# Nanobody replacements against Avibacterium FtsZ

The target is the cell division protein FtsZ from Avibacterium.

Target sequence: MNDTLLISVLGIGTYGTKALHMIMDKMQKNDQDDMFITAPNSNEFAFYAIDNDKDVLNSSNAQDSLLLSDELNQESLADQQVEEKLCQMVGDSDFVILVSAVGGNTSSMVIAAVAERLNAMKIPMAAVVVKPFDFEGQKRINNAEIAISKLEKLVTTLKVLNNNEVIAKTDNQPSKQLFAQADSELVEFVLSFSEKHFIA

Starting nanobody, numbered sequentially along the chain: EVQLVESGGGLVQAGGSLRLSCAASGFTFSKSQMYWYRQAPGKQRVVVASISSRDYSVNSNSVKGRFTISRDNAKNTVYLQMNSLKPEDTAVYYCARRERRSRGFDFHWGQGTQVTVSS

Structure prediction before any mutation:
Amino acid sequence: MNDTLLISVLGIGTYGTKALHMIMDKMQKNDQDDMFITAPNSNEFAFYAIDNDKDVLNSSNAQDSLLLSDELNQESLADQQVEEKLCQMVGDSDFVILVSAVGGNTSSMVIAAVAERLNAMKIPMAAVVVKPFDFEGQKRINNAEIAISKLEKLVTTLKVLNNNEVIAKTDNQPSKQLFAQADSELVEFVLSFSEKHFIA
Amino acid sequence: EVQLVESGGGLVQAGGSLRLSCAASGFTFSKSQMYWYRQAPGKQRVVVASISSRDYSVNSNSVKGRFTISRDNAKNTVYLQMNSLKPEDTAVYYCARRERRSRGFDFHWGQGTQVTVSS
């Protein structure tokens, strides 16, 4: 009776929005509606983007988007219109997957606020996040650890992708190859939810 | 076919109360997010409140603290309790259900019920 779930994927920030493209490229549209599937009778996916950069959102192929204030803080993230739009997008989802890079103030603050709101909505969720490179500096590393710590308390499953291990193997070239491996792992993680029995 | 039938509107003096009801059919009500919208004369239809299938409710700022949305899944009914009514609450109130499996913008609408608040 509950065999087909609606899974909403929220791409947060520039990387999260780009990741939506990569995930959607591995899926097909259901002929009967606008949902995405991996195979007949798989779970169904919807894709949404969240950012404060209008150009990023306008260039995305997300099915809907949430534009945040340029000035991000606790008050702007608690704004009633933000809550109304988030609830409209995902309020009836069976499961949500948060996708982001962490370490920047914007993405780290936004993913934590979104996760707290989904928890208040009682929507089960997972997150897959990409950590900053070590060379990006201690502030970004600390921001990422704070965000990861908050997510660990809120999500059912947290996948943390660490680009630093790949750097050591590629002769210090944080190139397209490093991003491609993390991107591939992210896509595989999200697609693993297409099987109808992934939720215990 | 989705059907949403509003009732409970009428004329009330400022400061008074009304309770709107919306009887729903043609879909799995217990899994659907439900909305109340209103449209004042000459204005666009705007959201008043929503309630998720998990009983999470959101009110617009203009009615926060005065209106309460609720649902009864056994009766397939969504309610809007309207207290401390003001003349600016005068509008046609619509029950709505978002079509879950489309690009987020399709709603099924009721016919609406008129609420008029006299000063």
């Amino acid at each position: 009776m509950n065999d087909t779930l609606l899974i909403s994927v929220l791409g947060i920030g520039t990387y999260g929005t780009k990741a939506l493209h990569m995930i959607m490229d591995k899926m097909q549209k259901n002929d009967q509606d606008d949902m995405f599937i991996t195979a007949p009778n798989s779970n169904e996916f919807a894709f949404y983007a969240i950012d404060n950069d209008k150009d990023v959102l306008n260039s995305s192929n997300a099915q809907d988007s949430l534009l945040l204030s340029d000035e991000l803080n606790q008050e702007s993230l608690a704004d009633q219109q933000v809550e109304e739009k988030l609830c409209q997008m995902v309020g009836d989802s069976d499961f949500v997957i948060l996708v982001s890079a962490v370490g920047g103030n914007t993405s780290s603050m936004v993913i934590a606020a979104v996760a707290e709101r989904l928890n208040a909505m009682k929507i089960p969720m997972a997150a897959v996040v990409v950590k900053p490179f070590d060379f990006e500096g201690q502030k970004r590393i600390n921001n990422a650890e704070i965000a990861i710590s908050k997510l660990e308390k809120l999500v059912t499953t947290l996948k943390v992708l660490n680009n630093n291990e790949v750097i050591a193997k590629t002769d210090n070239q944080p190139s397209k190859q490093l991003f491609a491996q993390a991107d591939s792992e992210l896509v595989e993680f999200v697609l693993s939810f297409s099987e109808k029995h992934f939720i215990a | 076919e989705v059907q949403l039938v509003e009732s409970g509107g009428g004329l009330v003096q400022a400061g008074g109360s009304l309770r709107l009801s919306c009887a729903a059919s043609g879909f799995t009500f217990s899994k659907s997010q439900m909305y109340w919208y209103r449209q004042a004369p000459g204005k666009q239809r705007v959201v008043v409140a929503s309630i998720s299938s998990r009983d999470y409710s959101v009110n617009s700022n203009s009615v926060k603290g005065r209106f309460t949305i609720s649902r009864d899944n056994a009766k397939n009914t969504v309610y809007l309790q309207m207290n401390s009514l003001k003349p600016e609450d005068t509008a046609v109130y619509y029950c709505a259900r978002r079509e879950r499996r489309s690009r987020g913008f399709d709603f099924h609408w009721g016919q609406g019920t008129q609420v008029t608040v006299s000063s």

Every structure described here, and every gain, loss or neutral effect, is computed rather than measured.

## Mutant 1: Y56W

With the starting nanobody as the template, would Y56W in CDR2 be considered an affinity-maturing change?

Prediction: No, it is expected to erode affinity severely.

Binder Y56 hydrogen-bonds to target E83 and rests against E83, A120 and M121. With tryptophan, the complex cannot be modelled reliably. The larger ring lacks tyrosine's hydroxyl and may fit this helical patch poorly. The template keeps Y56.

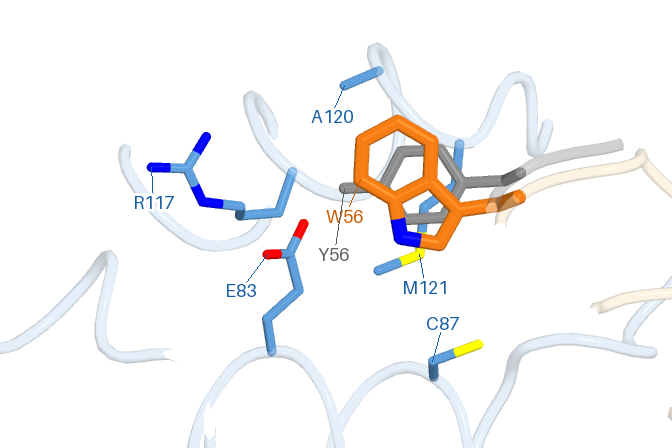
Y56W near target E83, A120 and M121, with the old side chain gray, the new one orange and target residues blue. Only one of the repeated predictions is pictured each time, with dashes for its possible hydrogen bonds; only those that persist from model to model count as bonds in the text.

## Mutant 2: R54H

Which label fits R54H in CDR2: beneficial, detrimental or neutral?

Prediction: Beneficial.

Arginine hydrogen-bonds to the backbone of target S93 and K122 and lies against K122 and I123. Histidine keeps only the S93 bond and the I123 contact, but binder S52 now meets target G91, and binder S53 hydrogen-bonds to that glycine's backbone. Elsewhere, binder Q33 and R103 lose contacts with target D92 and Q63, respectively. A compact, mostly uncharged ring may let the loop settle closer. H54 joins the template.

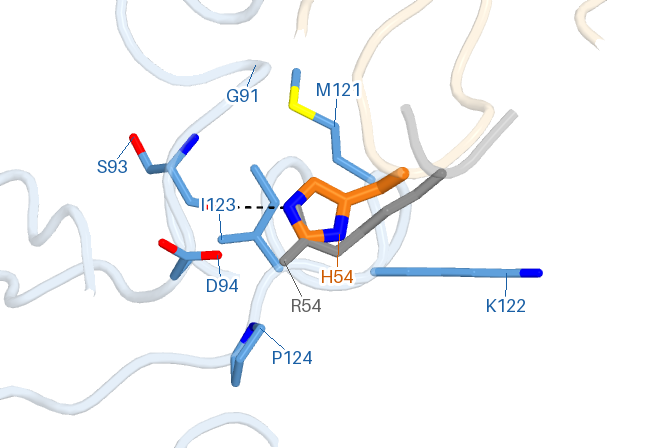
R54H near target G91, S93, K122 and I123.

## Mutant 3: R100Y

Would R100Y in CDR3 make a stronger or a weaker candidate for binding the target?

Prediction: Weaker, it seems.

In this template, binder R100 forms a salt bridge with target D92, hydrogen-bonds to Y48 and the M89 backbone, and touches L6 and M35. Tyrosine retains the L6 contact and hydrogen-bonds to D92, but gives up the rest. Binder K64 also loses its bond to target Q80. Arginine's charge and reach probably both matter, and R100 stays.

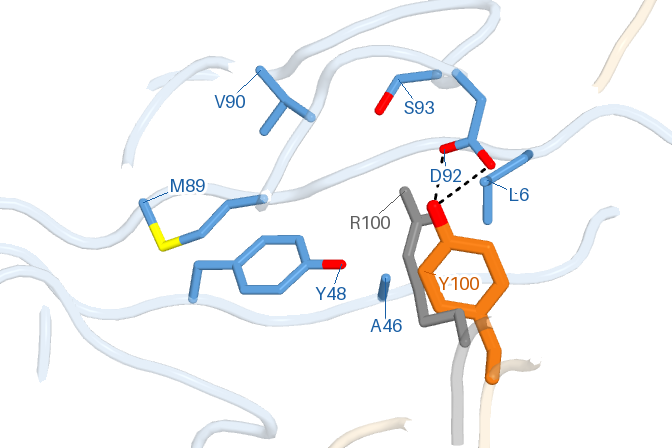
R100Y near target L6, Y48, M89 and D92.

## Mutant 4: Y56M

Where does the Y56M mutant land relative to the template?

Prediction: Far below it.

Methionine is hydrophobic and flexible, but has neither the hydroxyl that bonds to target E83 nor the flat ring that lies against A120 and M121. No dependable binding arrangement emerges, so this explanation is an inference from tyrosine's contacts. Y56 stays.

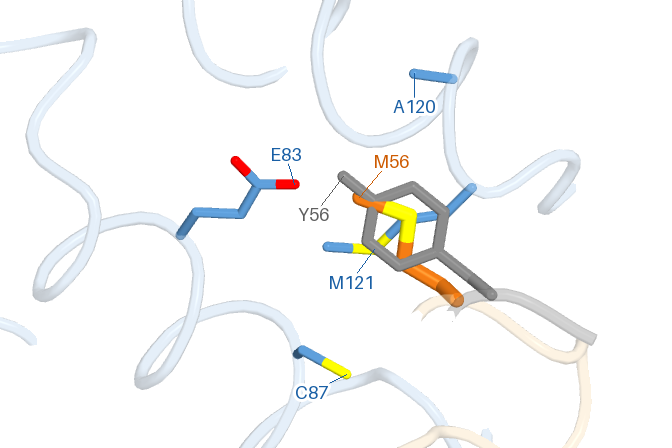
Y56M near target E83, C87, A120 and M121.

## Mutant 5: H54Y

How does H54Y alter the interaction between the binder and the target?

Prediction: The modelled interaction is diminished.

Tyrosine preserves histidine's bond to the target S93 backbone and its contact with I123, and also reaches K122 and P124. However, binder S53 comes away from target D92. The longer side chain may gain its extra contacts at the expense of the loop's fit. H54 stays.

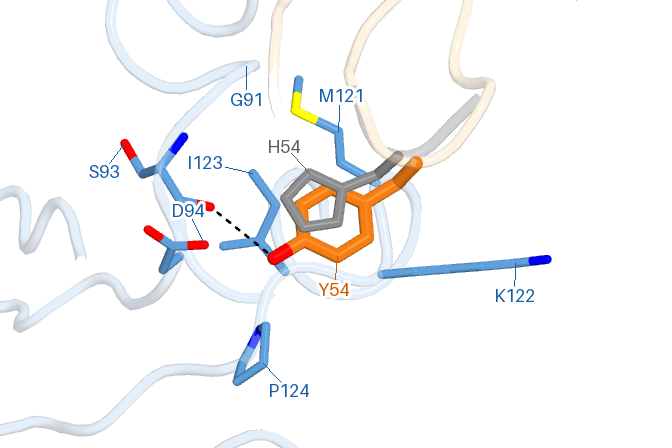
H54Y near target S93, K122, I123 and P124.

## Mutant 6: N59Y

What is the net effect on binding when the template receives N59Y in CDR2?

Prediction: No net effect is expected.

Both residues hydrogen-bond to target Q80 through their own backbone, which probably explains why the side chain matters little. Binder H54 gains a bond to the target K122 backbone without evident benefit. The template keeps N59.

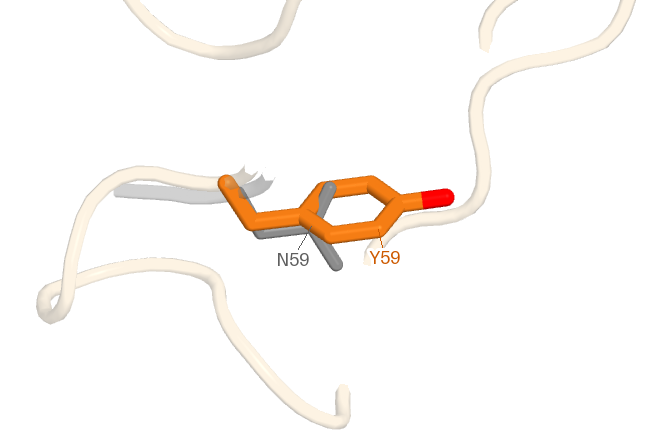
N59Y, with no target residue close enough to be drawn.

## Mutant 7: Y56N

Would Y56N be considered an affinity-maturing change?

Prediction: No, computed affinity falls sharply.

Asparagine can form hydrogen bonds, but it is probably too short to replace tyrosine's bond to target E83 while also covering A120 and M121. As with tryptophan and methionine, there is no reliable model of the complex to inspect. Y56 stays.

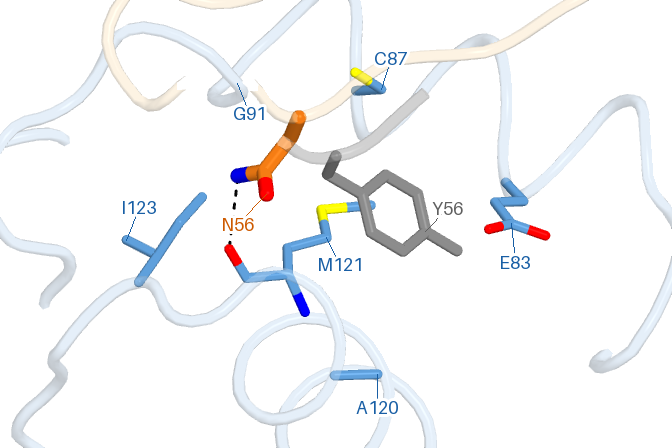
Y56N near target E83, C87, A120 and M121.

## Mutant 8: H54N

Is H54N best labelled beneficial, detrimental or neutral?

Prediction: Detrimental.

Asparagine loses histidine's bond to the target S93 backbone and only grazes M121, K122 and I123. Binder S53 also loses contact with target D92. Taken with arginine and tyrosine, this suggests that histidine is long enough to reach the target without crowding the loop. H54 stays.

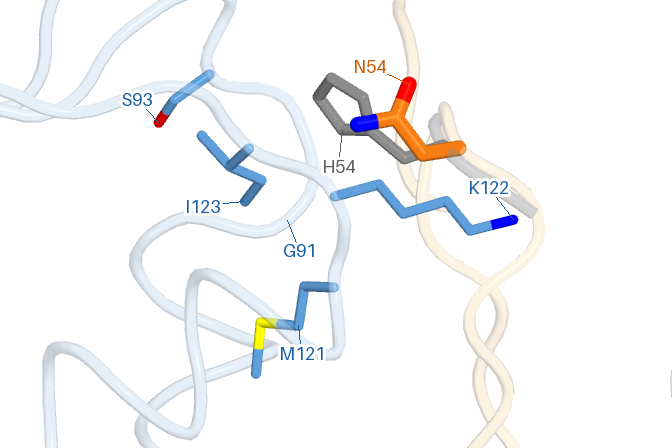
H54N near target S93, M121, K122 and I123.

## Mutant 9: R101Q

Would R101Q in CDR3 give a stronger or a weaker candidate for binding?

Prediction: Neither; it seems equivalent.

Here binder R101 only brushes target D34, so its charge appears dispensable. Glutamine makes a backbone hydrogen bond to target Q63, while binder R100 loses contact with target M35. These small shifts may cancel. The template keeps R101.

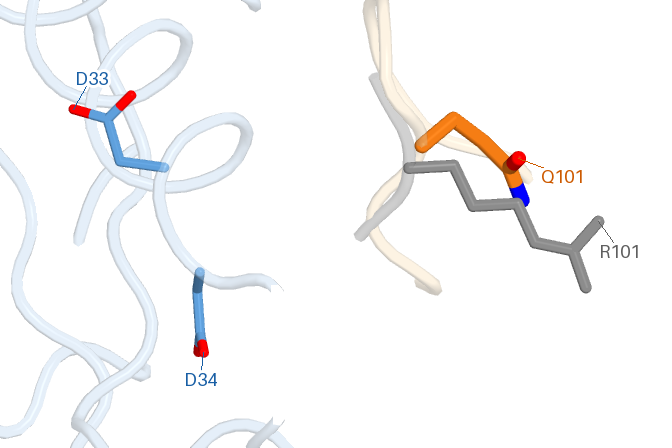
R101Q near target D33 and D34.

## Mutant 10: S52L

Where does S52L, in CDR2, land relative to the template?

Prediction: Far below it.

Serine sits against target G91. Leucine touches both G91 and M121, and binder H54 gains contacts with target M121 and K122. Yet binder S53 loses its hydrogen bonds to target G91 and its contact with D92. The added bulk probably props the loop away from the target backbone. S52 stays.

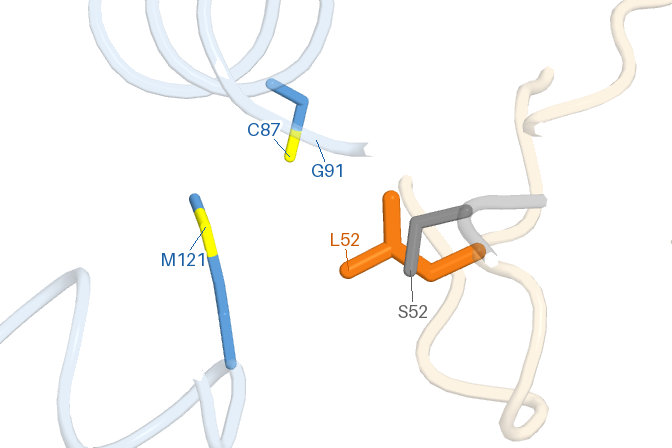
S52L near target C87, G91 and M121.

## Mutant 11: R101T

How does R101T change the interaction with the target?

Prediction: It is diminished in the model.

Arginine makes only a glancing contact with target D34, and threonine an equally faint one with target Q63, so the contacts do not explain the loss. Since glutamine is tolerated, threonine's branching beside the backbone may be less suited to this loop. R101 stays.

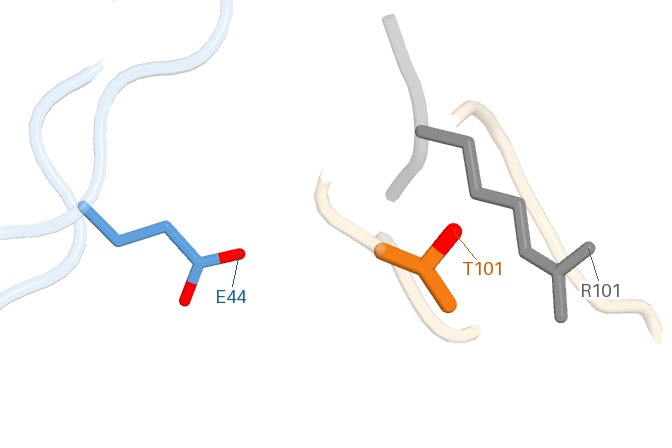
R101T with target E44, the old binder laid onto the new pose.

## Mutant 12: R98K

What is the net effect on binding of introducing R98K into CDR3?

Prediction: A net gain in computed binding.

Arginine simply rests against target Q88. Lysine hydrogen-bonds to the Q88 backbone and forms a salt bridge with target D92, while binder S102 gains a bond to target D34. The charge is unchanged, so the benefit probably comes from how lysine's smaller tip positions it. The template now carries H54 and K98.

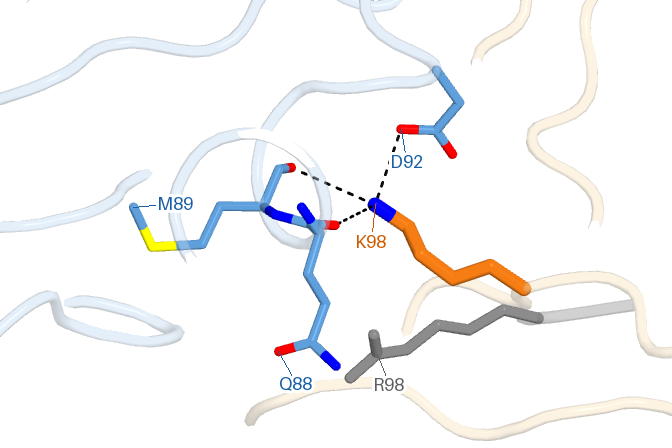
R98K near target Q88, M89 and D92.

## Mutant 13: R101L

Would R101L count as an affinity-maturing change?

Prediction: No, expected affinity stays flat.

In the updated template, binder R101 hydrogen-bonds to target Q63 through its backbone, and leucine does the same. Binder S102 loses its bond to target D34 at no clear cost. As with glutamine, removing the positive charge appears harmless. The template is unchanged.

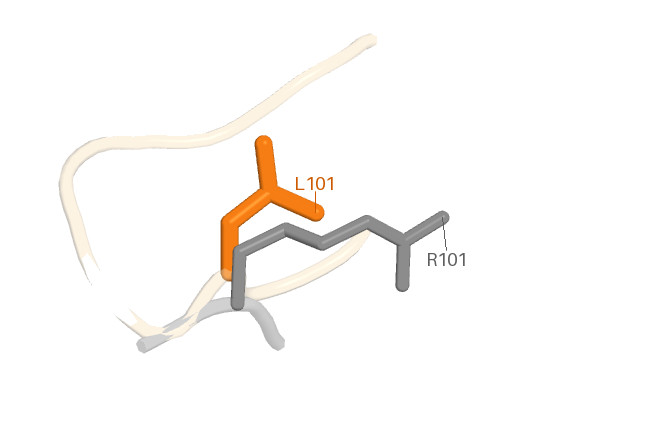
R101L, with no target residue near enough to be drawn.

## Mutant 14: K31N

Which label suits K31N in CDR1: beneficial, detrimental or neutral?

Prediction: Detrimental.

Lysine hydrogen-bonds to the backbone of target T4, in the N-terminal loop. Asparagine, apparently too short for that bond, merely skims target D92. The bond between binder S102 and target D34 also disappears. K31 stays.

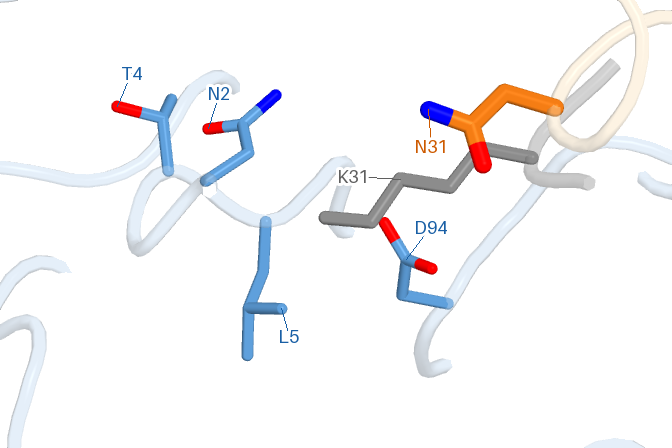
K31N near target N2, T4, L5 and D94.

## Mutant 15: G104N

Would G104N in CDR3 be a stronger or a weaker candidate for binding?

Prediction: Weaker, it seems.

Glycine bonds backbone to backbone with target Q63, whereas asparagine finds no stable contact. Binder K31, V58 and R101 lose contacts with target T4, E83 and Q63, respectively. New interactions, including salt bridges from binder R100 and R101 to target D94 and E44, do not compensate. Glycine may permit a loop shape that a side chain disrupts. G104 stays.

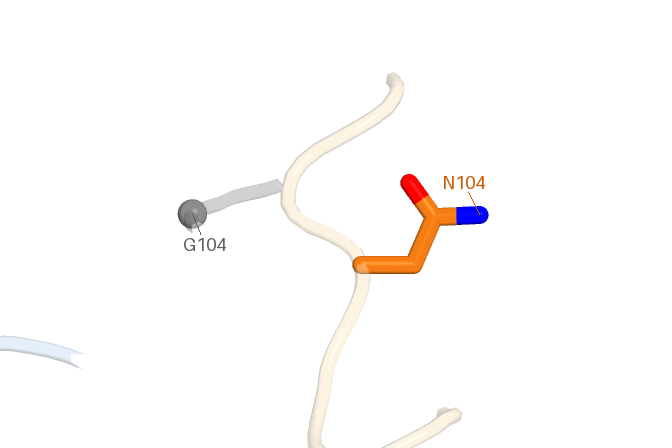
G104N, the old binder laid onto the new pose, with no target residue close enough to be drawn.

## Mutant 16: Y35E

Where does Y35E, in CDR1, land relative to the template?

Prediction: Far below it.

Both residues make only marginal contact with target Q88, so direct contacts explain little. Binder S53 loses a bond to target G91 and binder F105 leaves target Q88, while binder R101 and S102 gain bonds to target D33 and D34. Tyrosine may support the binding loops from behind, or a negative charge may be unwelcome near this acidic surface. Y35 stays.

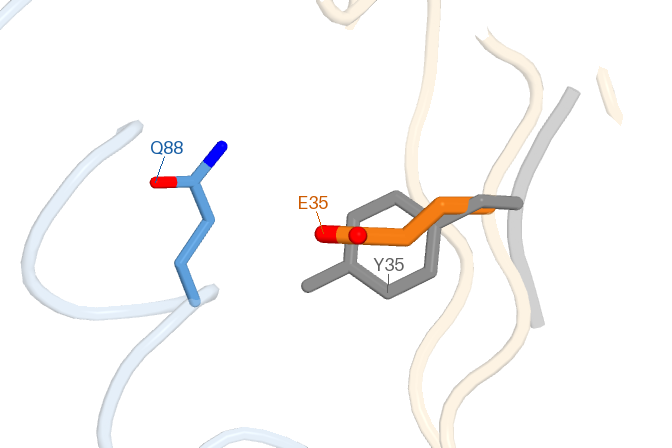
Y35E near target Q88.

## Mutant 17: S52L with K98

How does S52L alter the interaction now that the template carries K98?

Prediction: The modelled interaction is greatly diminished.

Leucine adds target C87 and M121 to serine's contact with G91, and binder H54 bonds to the target M121 backbone. Once again binder S53 loses its bonds to target G91, and this time binder K31 also releases target T4. The same result in both templates suggests that there is little room here. S52 stays.

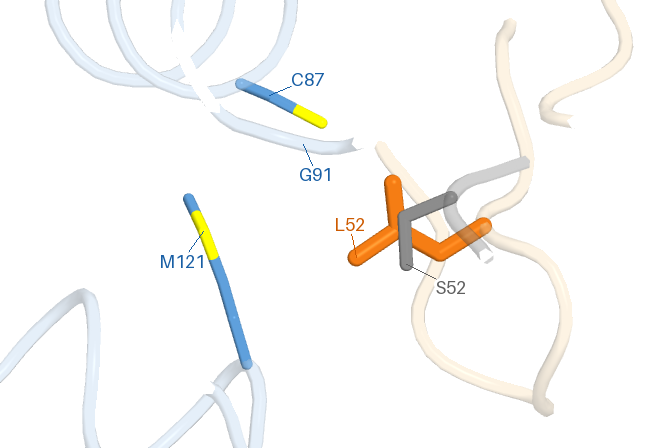
S52L shown with target C87, G91 and M121.

## Mutant 18: V58I

What is the net effect on binding when the template receives V58I in CDR2?

Prediction: A net gain is expected.

Valine and isoleucine both lie against target E83, E84 and C87 on a helix, so the contacts alone do not explain the gain. Isoleucine keeps valine's branched shape, and its extra carbon may fill the space more snugly. I58 joins the template.

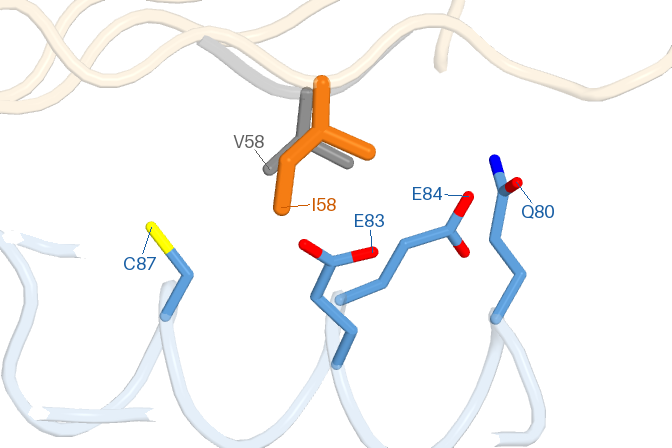
V58I near target Q80, E83, E84 and C87.

## The resulting design

The best design in the series combines R54H, R98K and V58I. It is predicted to bind far better than the starting nanobody, and its interface is modelled with confidence.

Final sequence: EVQLVESGGGLVQAGGSLRLSCAASGFTFSKSQMYWYRQAPGKQRVVVASISSHDYSINSNSVKGRFTISRDNAKNTVYLQMNSLKPEDTAVYYCARKERRSRGFDFHWGQGTQVTVSS

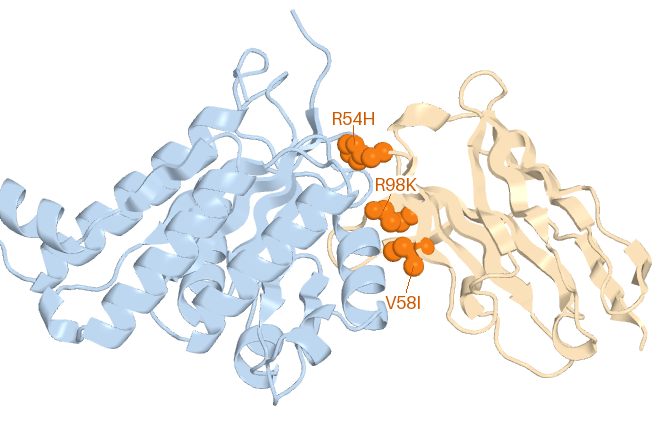
The whole final complex, with the target pale blue, the binder pale orange and the side chains changed by R54H, R98K and V58I as orange spheres.

## What this target wants from a binder

The predictions favor a CDR2 that fits closely against the target's E83 to C87 helix segment, G91 to S93 loop and A120 to I123 patch. On the binder, that means a small serine at 52, leaving S53 free to bond to the target backbone, along with histidine at 54, tyrosine at 56 and isoleucine at 58.

In CDR3, they favor well-placed positive charges near target D92, supplied by binder K98 and R100, and glycine at 104 for backbone pairing with target Q63. In CDR1, they favor the long lysine at 31 and tyrosine at 35, despite that tyrosine's scant direct contact. Binder positions 59 and 101 bond through their backbones and are more forgiving, although threonine at 101 is disfavored.

The largest predicted penalties come from replacing binder Y56, enlarging S52 to leucine and putting glutamate at 35. Extra contacts are also a poor trade when they cost the backbone hydrogen bonds to target G91 or Q63.